# Shaping a minibinder against a YCII-related domain

The target is a bacterial YCII-related domain-containing protein: MSVYLYRLIPPRPDFPAGMTPAEGAAMQSHFAYWTGQMNRGSVIVYGPVPDPKGTWGIAVLTVGDEAQARTICAGDPAVTANAGFSFELIAMPHAIVRGDTANAS

The starting design is a 90-residue helical minibinder: GKDEILEQILELVDSFDVIKDPAIKEEIKEIIREGAPKLSEKAISDMFFYVLEAFGRADVNRKRNPNPEKLRELVIGRIKEAIKELEEEQ

Backbone model:
Amino acid sequence: MSVYLYRLIPPRPDFPAGMTPAEGAAMQSHFAYWTGQMNRGSVIVYGPVPDPKGTWGIAVLTVGDEAQARTICAGDPAVTANAGFSFELIAMPHAIVRGDTANAS
Amino acid sequence: GKDEILEQILELVDSFDVIKDPAIKEEIKEIIREGAPKLSEKAISDMFFYVLEAFGRADVNRKRNPNPEKLRELVIGRIKEAIKELEEEQ
Repeated sequence: MSVYLYRLIPPRPDFPAGMTPAEGAAMQSHFAYWTGQMNRGSVIVYGPVPDPKGTWGIAVLTVGDEAQARTICAGDPAVTANAGFSFELIAMPHAIVRGDTANAS
Repeated sequence: GKDEILEQILELVDSFDVIKDPAIKEEIKEIIREGAPKLSEKAISDMFFYVLEAFGRADVNRKRNPNPEKLRELVIGRIKEAIKELEEEQ
């Protein structure tokens, strides 16, 4: 398994200020999409990062390879909506991940 | 402005399928409406992320525990906590 950092970049630094209906719909679909990925075990953590320079979105993926990571990220409805969102994907070859807690019960 | 952002947040509540009961959705929206006058425009904008978080956490919990009363408690509890936190930051 390999680890990747996904960074969702909103259309502007003060997002969600002035959010259009299209942007709101994209964000709703975006959250449903990543909740689905988390439920499938492909994501360790996701959510907004309230950076003082502008809020952005994070997801940390655990997947088989880069091609799988890119397919998942390119499928994000926030990106496919063409509402001004973009993303970055960065490999984390030295990531240290907490052990699977599902075995503890 | 505040009114436009608040309207988007209330529409967002209606759109989530993790909570299907319209009476529960209306209860959540009324909590948000009652809290909104105490919040700045920035705080109401930030409330958008708190609502997404509350419903997202409930959706993840639904897979493990589909109890509608527990999902209601999770969402309402988080939203009340968020309003309190946002108000205190003012």

The site on the target comprises a loop from Asp14 to Thr20, a helical stretch from Pro21 to Asn39, and the strand residues Tyr46 and Pro48. All structures and binding effects here come from computation rather than measurement.

Every change is made to the binder, and each variant is built on and compared with the best design so far, the template. The first template is the starting design, which has no reliable predicted position on the target.

## Phenylalanine 49 to tyrosine

Can you tell me where this variant stands against the template in predicted binding? Level with it. The change adds a hydroxyl to a ring on the binder's third helix, but neither version docks convincingly, and it is not kept.

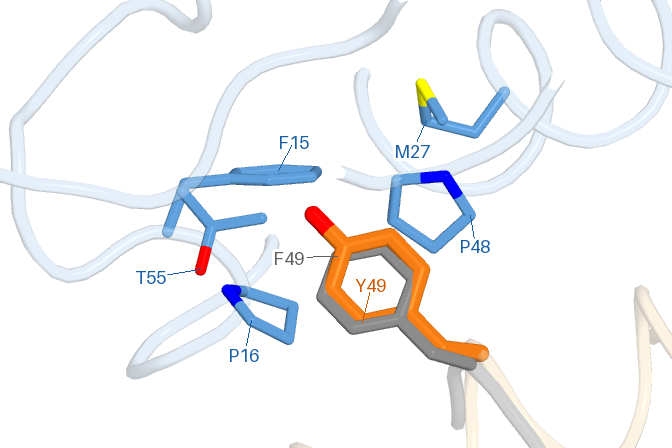
Phenylalanine 49 to tyrosine, with the old side chain gray, the new one orange, and target residues including Phe15, Pro16 and Met27 blue. These views use one predicted model apiece and draw its polar contacts as dashes; some don't hold up in repeat predictions, and the text doesn't count them.

## Glutamine 8 to serine, phenylalanine 49 to leucine, glutamate 53 to phenylalanine, valine 60 to alanine

Do these changes leave predicted affinity intact? Yes, it is about the same. They span the first and third helices, yet the binder's placement stays uncertain, leaving no contacts to interpret.

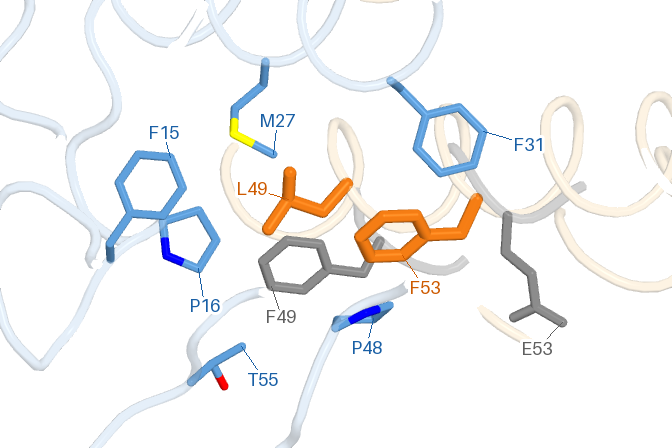
Phenylalanine 49 to leucine and glutamate 53 to phenylalanine, with target Pro16, Met27, Phe31 and Pro48.

## Leucine 52 to lysine

Where does the lysine variant land relative to the template? Below it, in the prediction. A positive charge replaces a hydrophobic side chain on the third helix, but without a trustworthy complex, contacts cannot explain the drop.

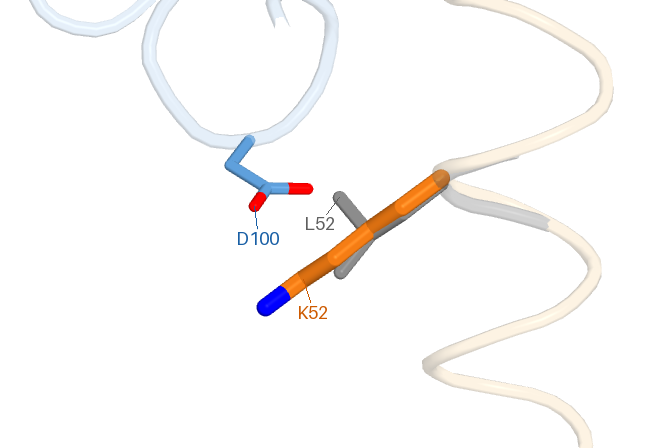
Leucine 52 to lysine, with the old binder overlaid on the new pose and target Asp100 drawn.

## Glutamine 8 to asparagine, leucine 52 to methionine

Where would you place this pair in predicted binding? Level with the template. One amide shortens and one hydrophobic side chain becomes more flexible, but docking remains unresolved. The starting design is still the template.

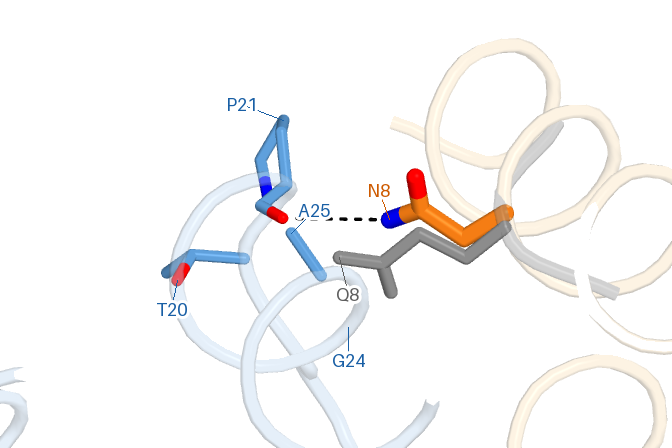
Glutamine 8 to asparagine, with the old binder overlaid on the new pose beside target Thr20, Pro21, Gly24 and Ala25.

## Leucine 12 to valine, glutamate 53 to histidine

Is predicted affinity the same after these changes? No, it increases, and the binder now takes a defined position. Its Val12, on the first helix, rests against target Gln28, while its His53, on the third, grazes target Phe31.

Removing a negative charge beside a hydrophobic ring may help, but the two changes come together, so neither can claim the gain. Both enter the template.

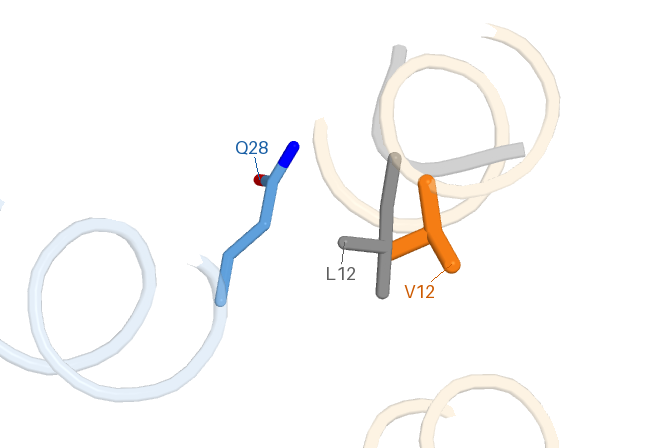
Leucine 12 to valine, with the old binder overlaid on the new pose beside target Gln28.

## Glycine 56 to alanine

Where does the alanine variant land? Far above the template in predicted binding. Binder Gly56 lightly touches target Thr35 and Tyr46, and Ala56 also brushes target Phe31. Farther along the third helix, binder Arg64 gains a hydrogen bond to the backbone of target Ala104.

The new contacts seem modest for so large a gain. Alanine favors a helix more than glycine does, so it may steady this segment while filling a small space. The change is carried forward.

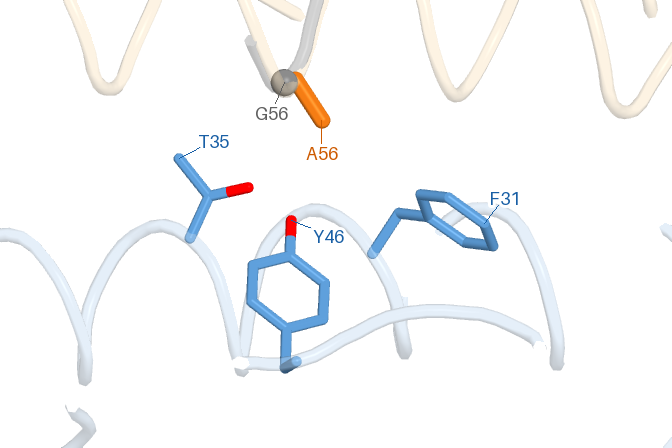
Glycine 56 to alanine, with target Phe31, Thr35 and Tyr46.

## Glutamine 8 to histidine

Can you say where this variant stands in predicted binding? Behind the template. Binder Gln8 donates a hydrogen bond to the backbone of target Pro21, whereas His8 only leans on that residue. Binder Phe49 also loses target Met19, and the bond from binder Arg64 disappears. The ring may be unable to reproduce the flexible amide's geometry, and glutamine stays.

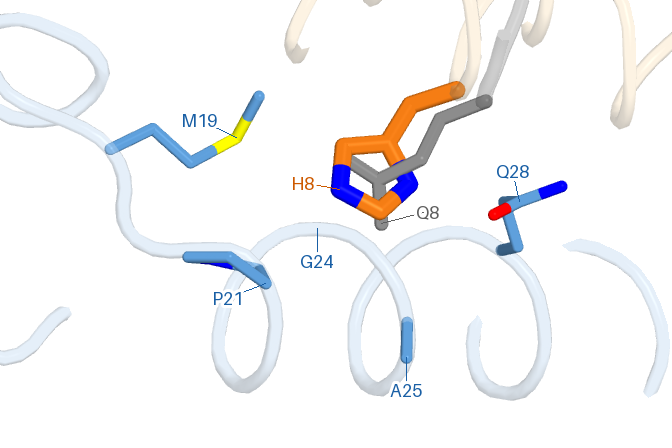
Glutamine 8 to histidine, with target Met19, Pro21 and Gly24.

## Glutamate 4 to tryptophan, glutamine 8 to isoleucine

Does this pair leave predicted affinity intact? Yes, it holds. Binder Glu4 scarcely reaches target Pro21, but Trp4 lies against target Met19, Thr20 and Pro21. Binder Ile8 gives up glutamine's hydrogen bond and meets target Gly24.

Elsewhere, binder Leu52 loses target Met27 and binder Arg64 loses its bond. The added packing plausibly offsets these losses, and the template is unchanged.

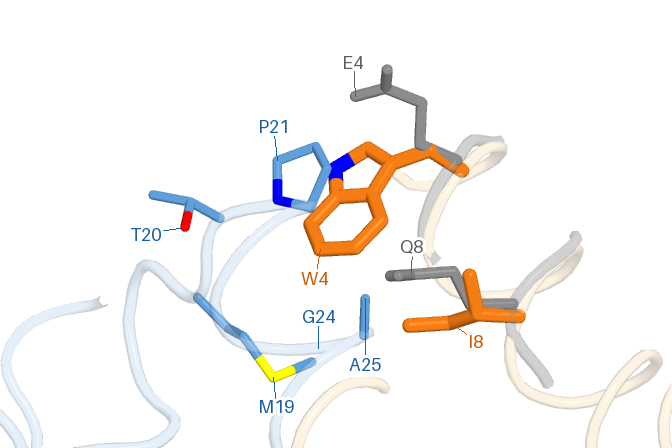
Glutamate 4 to tryptophan and glutamine 8 to isoleucine, with target Met19, Thr20, Pro21 and Gly24.

## Phenylalanine 48 to glutamine, leucine 52 to valine, alanine 56 to glycine, arginine 64 to lysine

Where do these third-helix changes land? Far below the template, with no dependable predicted complex. In the template, binder Phe48 covers target Met19 and Gly24, and binder Leu52 meets target Met27, Gln28 and Phe31.

The variant cuts hydrophobic surface at both positions, undoes the helpful alanine and replaces the hydrogen-bonding arginine. Any of these could contribute.

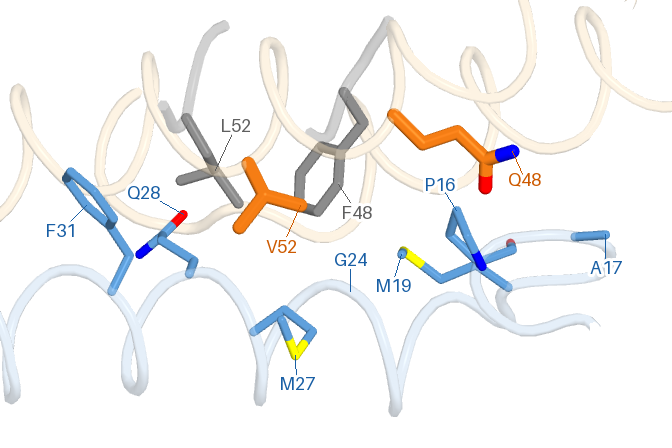
Leucine 52 to valine and phenylalanine 48 to glutamine, with target Met19, Gly24, Met27 and Phe31.

## Leucine 52 to methionine, alanine 56 to tyrosine

Where does this pair stand in predicted binding? Far behind the template, and the binder loses its defined position. The template's Leu52 and Ala56 both adjoin target Phe31. A tyrosine may be too large for a space that accepts a methyl group, although the methionine could share the blame.

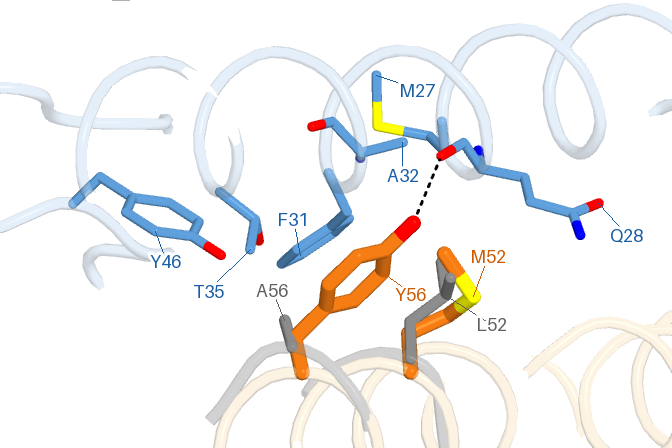
Alanine 56 to tyrosine and leucine 52 to methionine, with target Met27, Phe31, Thr35 and Tyr46.

## Serine 45 to glycine, aspartate 46 to alanine, phenylalanine 48 to tyrosine, phenylalanine 49 to tyrosine

Is predicted affinity the same after these changes? No, it rises greatly, and the binder shifts on the target. Binder Asp46 only skims target Pro16, whereas Ala46 sits against it and forms a backbone-to-backbone hydrogen bond. Binder Gly45 lightly touches target Gly18 as well as Pro16 and Met19.

The tyrosines keep the phenylalanines' target partners: Met19 and Gly24 for position 48, and Phe15, Pro16, Met19, Met27 and Phe31 for position 49. Binder Lys42 gains a salt bridge with target Asp14 and contact with target Ala17. On the binder's first helix, Ile5 gains target Pro21, while its own Val12 and Phe16 lose contacts with the target helix.

Smaller side chains at 45 and 46 may let the helix approach the target loop, though this variant alone cannot divide the credit. All four changes enter the template.

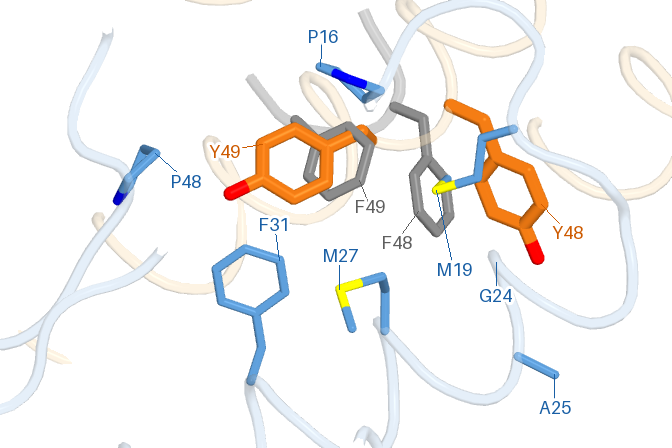
Phenylalanines 48 and 49 to tyrosine, with target Pro16, Met19, Gly24, Met27 and Phe31.

## Alanine 46 to arginine, tyrosine 49 to phenylalanine

Where does this variant land in the prediction? Below the template. Binder Arg46 keeps the backbone bond to target Pro16, adds a bond to the backbone of target Asp14 and reaches target Ala17. Binder Phe49 retains the tyrosine's partners and adds target Pro48, while binder Tyr50 loses target Pro16. These mostly added contacts do not readily explain the decline.

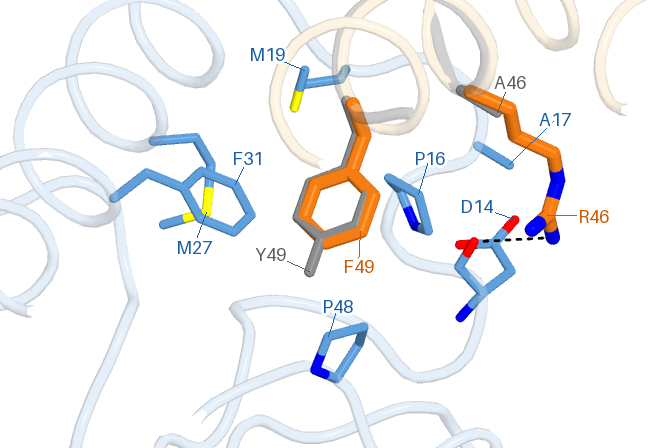
Tyrosine 49 to phenylalanine and alanine 46 to arginine, with target Asp14, Pro16, Met27 and Pro48.

## Alanine 46 to glutamine, valine 60 to lysine

Where would you place this pair in predicted binding? Far behind the template, with no reliable docking. The template's Ala46 lies against target Pro16, and its Val60 against target Thr35 and Met38. Glutamine may crowd the loop, or lysine may bring charge into a largely nonpolar contact, but the effects cannot be separated.

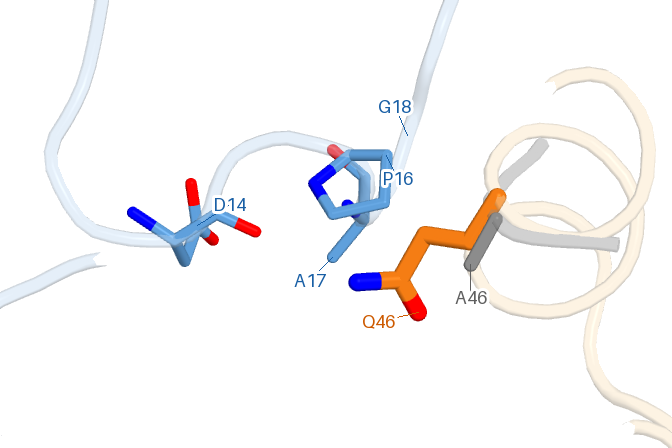
Alanine 46 to glutamine, overlaid on the template's pose with target Asp14, Pro16, Ala17 and Gly18.

## Tyrosine 49 to serine, leucine 52 to isoleucine

Do these changes leave predicted affinity intact? No, it drops steeply. Binder Ser49 keeps target Pro16 and Met19 but loses target Phe15, Met27 and Phe31. Binder Ile52 retains leucine's partners except target Gly24. Removing the ring from this hydrophobic patch looks the likelier cause, though it is not isolated here.

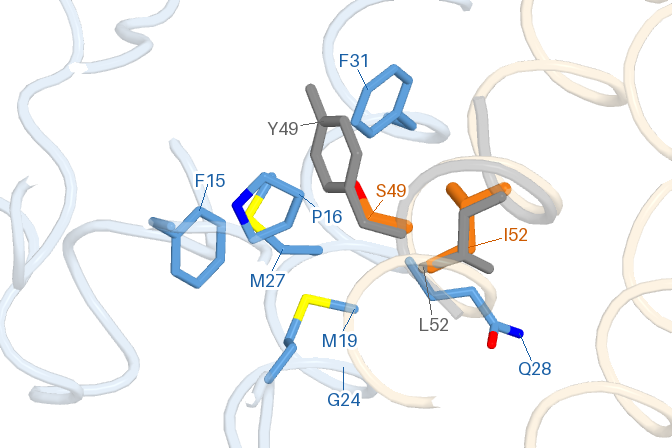
Tyrosine 49 to serine and leucine 52 to isoleucine, with target Phe15, Gly24, Met27 and Phe31.

## Lysine 42 to leucine

Where does the leucine variant land? On par with the template in predicted binding. Binder Leu42 loses the salt bridge to target Asp14, yet keeps contact with target Ala17 and the backbone bond with target Gly18. Binder Ile5 also gains target Thr20. The salt bridge therefore seems dispensable, but with no gain, lysine stays.

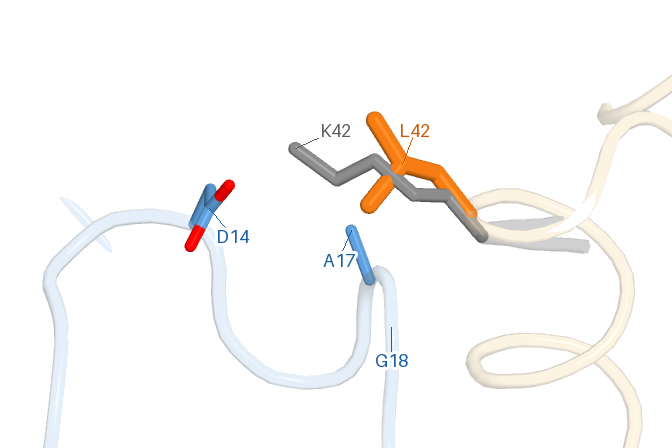
Lysine 42 to leucine, with target Asp14, Ala17 and Gly18.

## Tyrosine 49 to isoleucine, leucine 52 to serine, histidine 53 to leucine, valine 60 to isoleucine

Can you tell me where this variant stands in predicted binding? Far behind the template. Binder Ile49 holds only target Pro16 and Phe31, and binder Ser52 only target Phe31, while positions 53 and 60 keep their partners.

The binder shifts, picking up contacts elsewhere but losing its Lys42 salt bridge and Ala46 backbone bond. Thinner packing at 49 and 52 is a plausible cause.

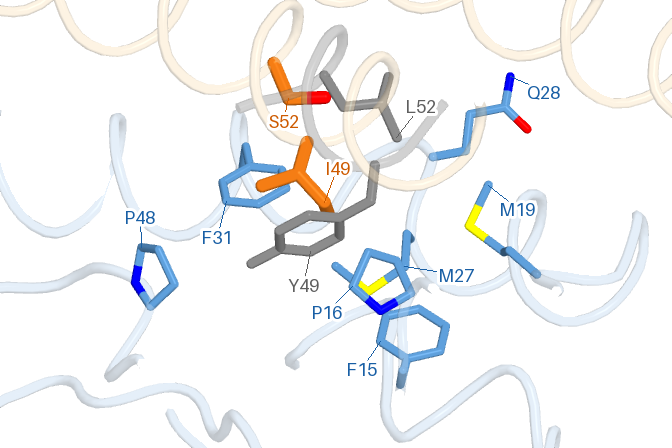
Tyrosine 49 to isoleucine and leucine 52 to serine, with target Pro16, Met19, Met27 and Phe31.

## Tyrosine 49 to valine

Does valine leave predicted affinity intact? No, it falls sharply. Binder Val49 loses target Phe15, Met19 and Met27. Binder Ala46 lets go of target Pro16, and the salt bridge to target Asp14 breaks. New hydrogen bonds from binder Tyr48 to target Gly24 and Gln28 do not compensate.

This change isolates position 49 and suggests that a large ring is needed to span the target's loop and helix.

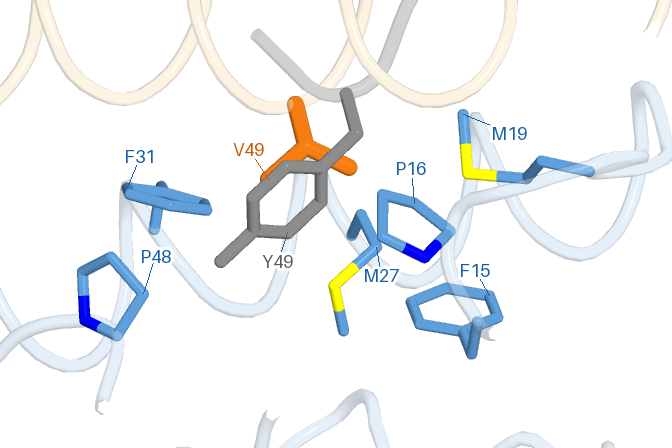
Tyrosine 49 to valine, with target Phe15, Pro16, Met19, Met27 and Phe31.

## Glycine 45 to serine

Where does the serine variant land? Far below the template in predicted binding. Binder Ser45 presses on target Gly18 and Met19, which glycine only brushes. Meanwhile, binder Ala46 loses its backbone bond, binder Lys42 its packing against target Gly18, and binder Ile5 its contact with target Pro21.

This reversal isolates glycine's contribution. Even a small side chain appears to wedge the two backbones apart.

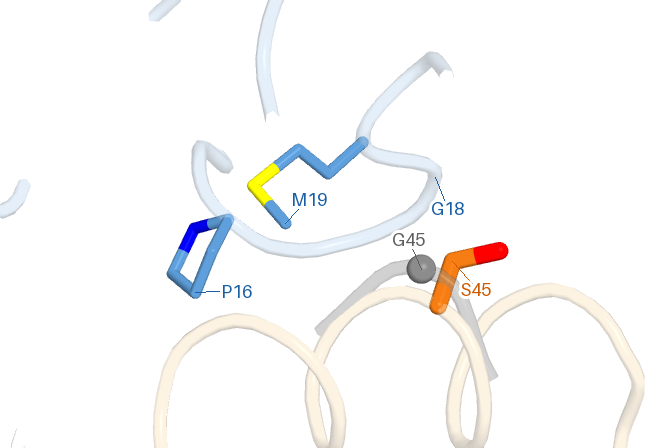
Glycine 45 to serine, with target Pro16, Gly18 and Met19.

## Isoleucine 5 to proline, tyrosine 50 to tryptophan

Where does this pair stand in predicted binding? Level with the template. Binder Ile5 rests on target Pro21, whereas Pro5 has no lasting contact, and binder Trp50 trades target Pro16 for Pro48. Binder Phe16 gains target Gln28 as binder Lys42 loses target Ala17. These exchanges may balance, and neither change is kept.

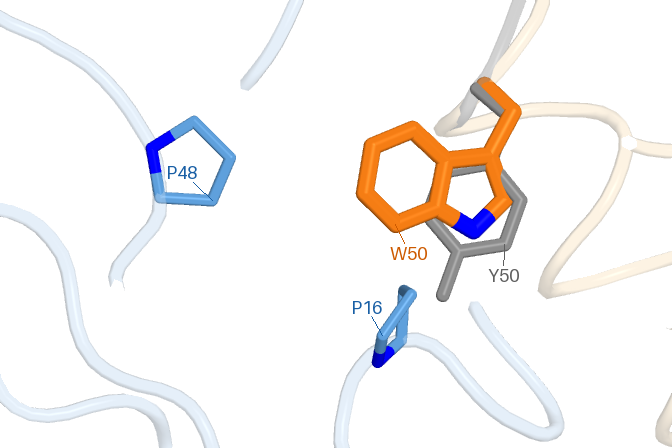
Tyrosine 50 to tryptophan, with target Pro16 and Pro48.

## What this target wants from a binder

The overall best design carries Val12, Gly45, Ala46, Tyr48, Tyr49, His53 and Ala56, and is predicted to bind far better than the start, with a confidently modelled interface: GKDEILEQILEVVDSFDVIKDPAIKEEIKEIIREGAPKLSEKAIGAMYYYVLHAFARADVNRKRNPNPEKLRELVIGRIKEAIKELEEEQ

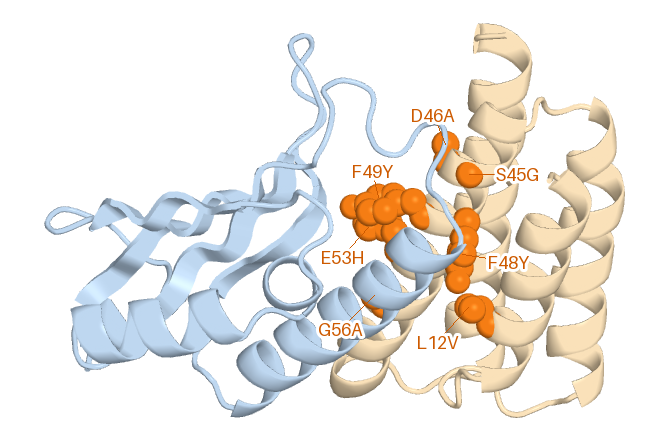
The whole final complex, with the target pale blue, the binder pale orange and side chains that differ from the start as orange spheres.

The predictions favor an interface carried mainly by the binder's third helix. At its center, an aromatic residue at 49 spans target Phe15, Pro16, Met19, Met27 and Phe31. It is flanked by a ring at 48 and leucine at 52, with histidine at 53 against target Phe31 and Pro48, although the evidence for those neighbors comes mostly from combined changes.

They favor small residues where the chains come close: glycine at 45 and, less certainly, alanine at 46 beside the target loop, and alanine at 56 against target Phe31. Binder Val60 supplies nonpolar contact with target Thr35 and Met38. On the first helix, binder Gln8 sits against target Pro21 and binder Ser15 hydrogen-bonds to target Gln28. Binder positions 5, 42 and 50 appear more tolerant.

The predictions disfavor shrinking 49, serine at 45, glycine at 56 and histidine at 8. Combined changes also caution against bulk at 46 or 56 and charge at 60. Overall, they favor a filled hydrophobic patch and a close backbone fit to the target loop over extra side-chain hydrogen bonds or salt bridges.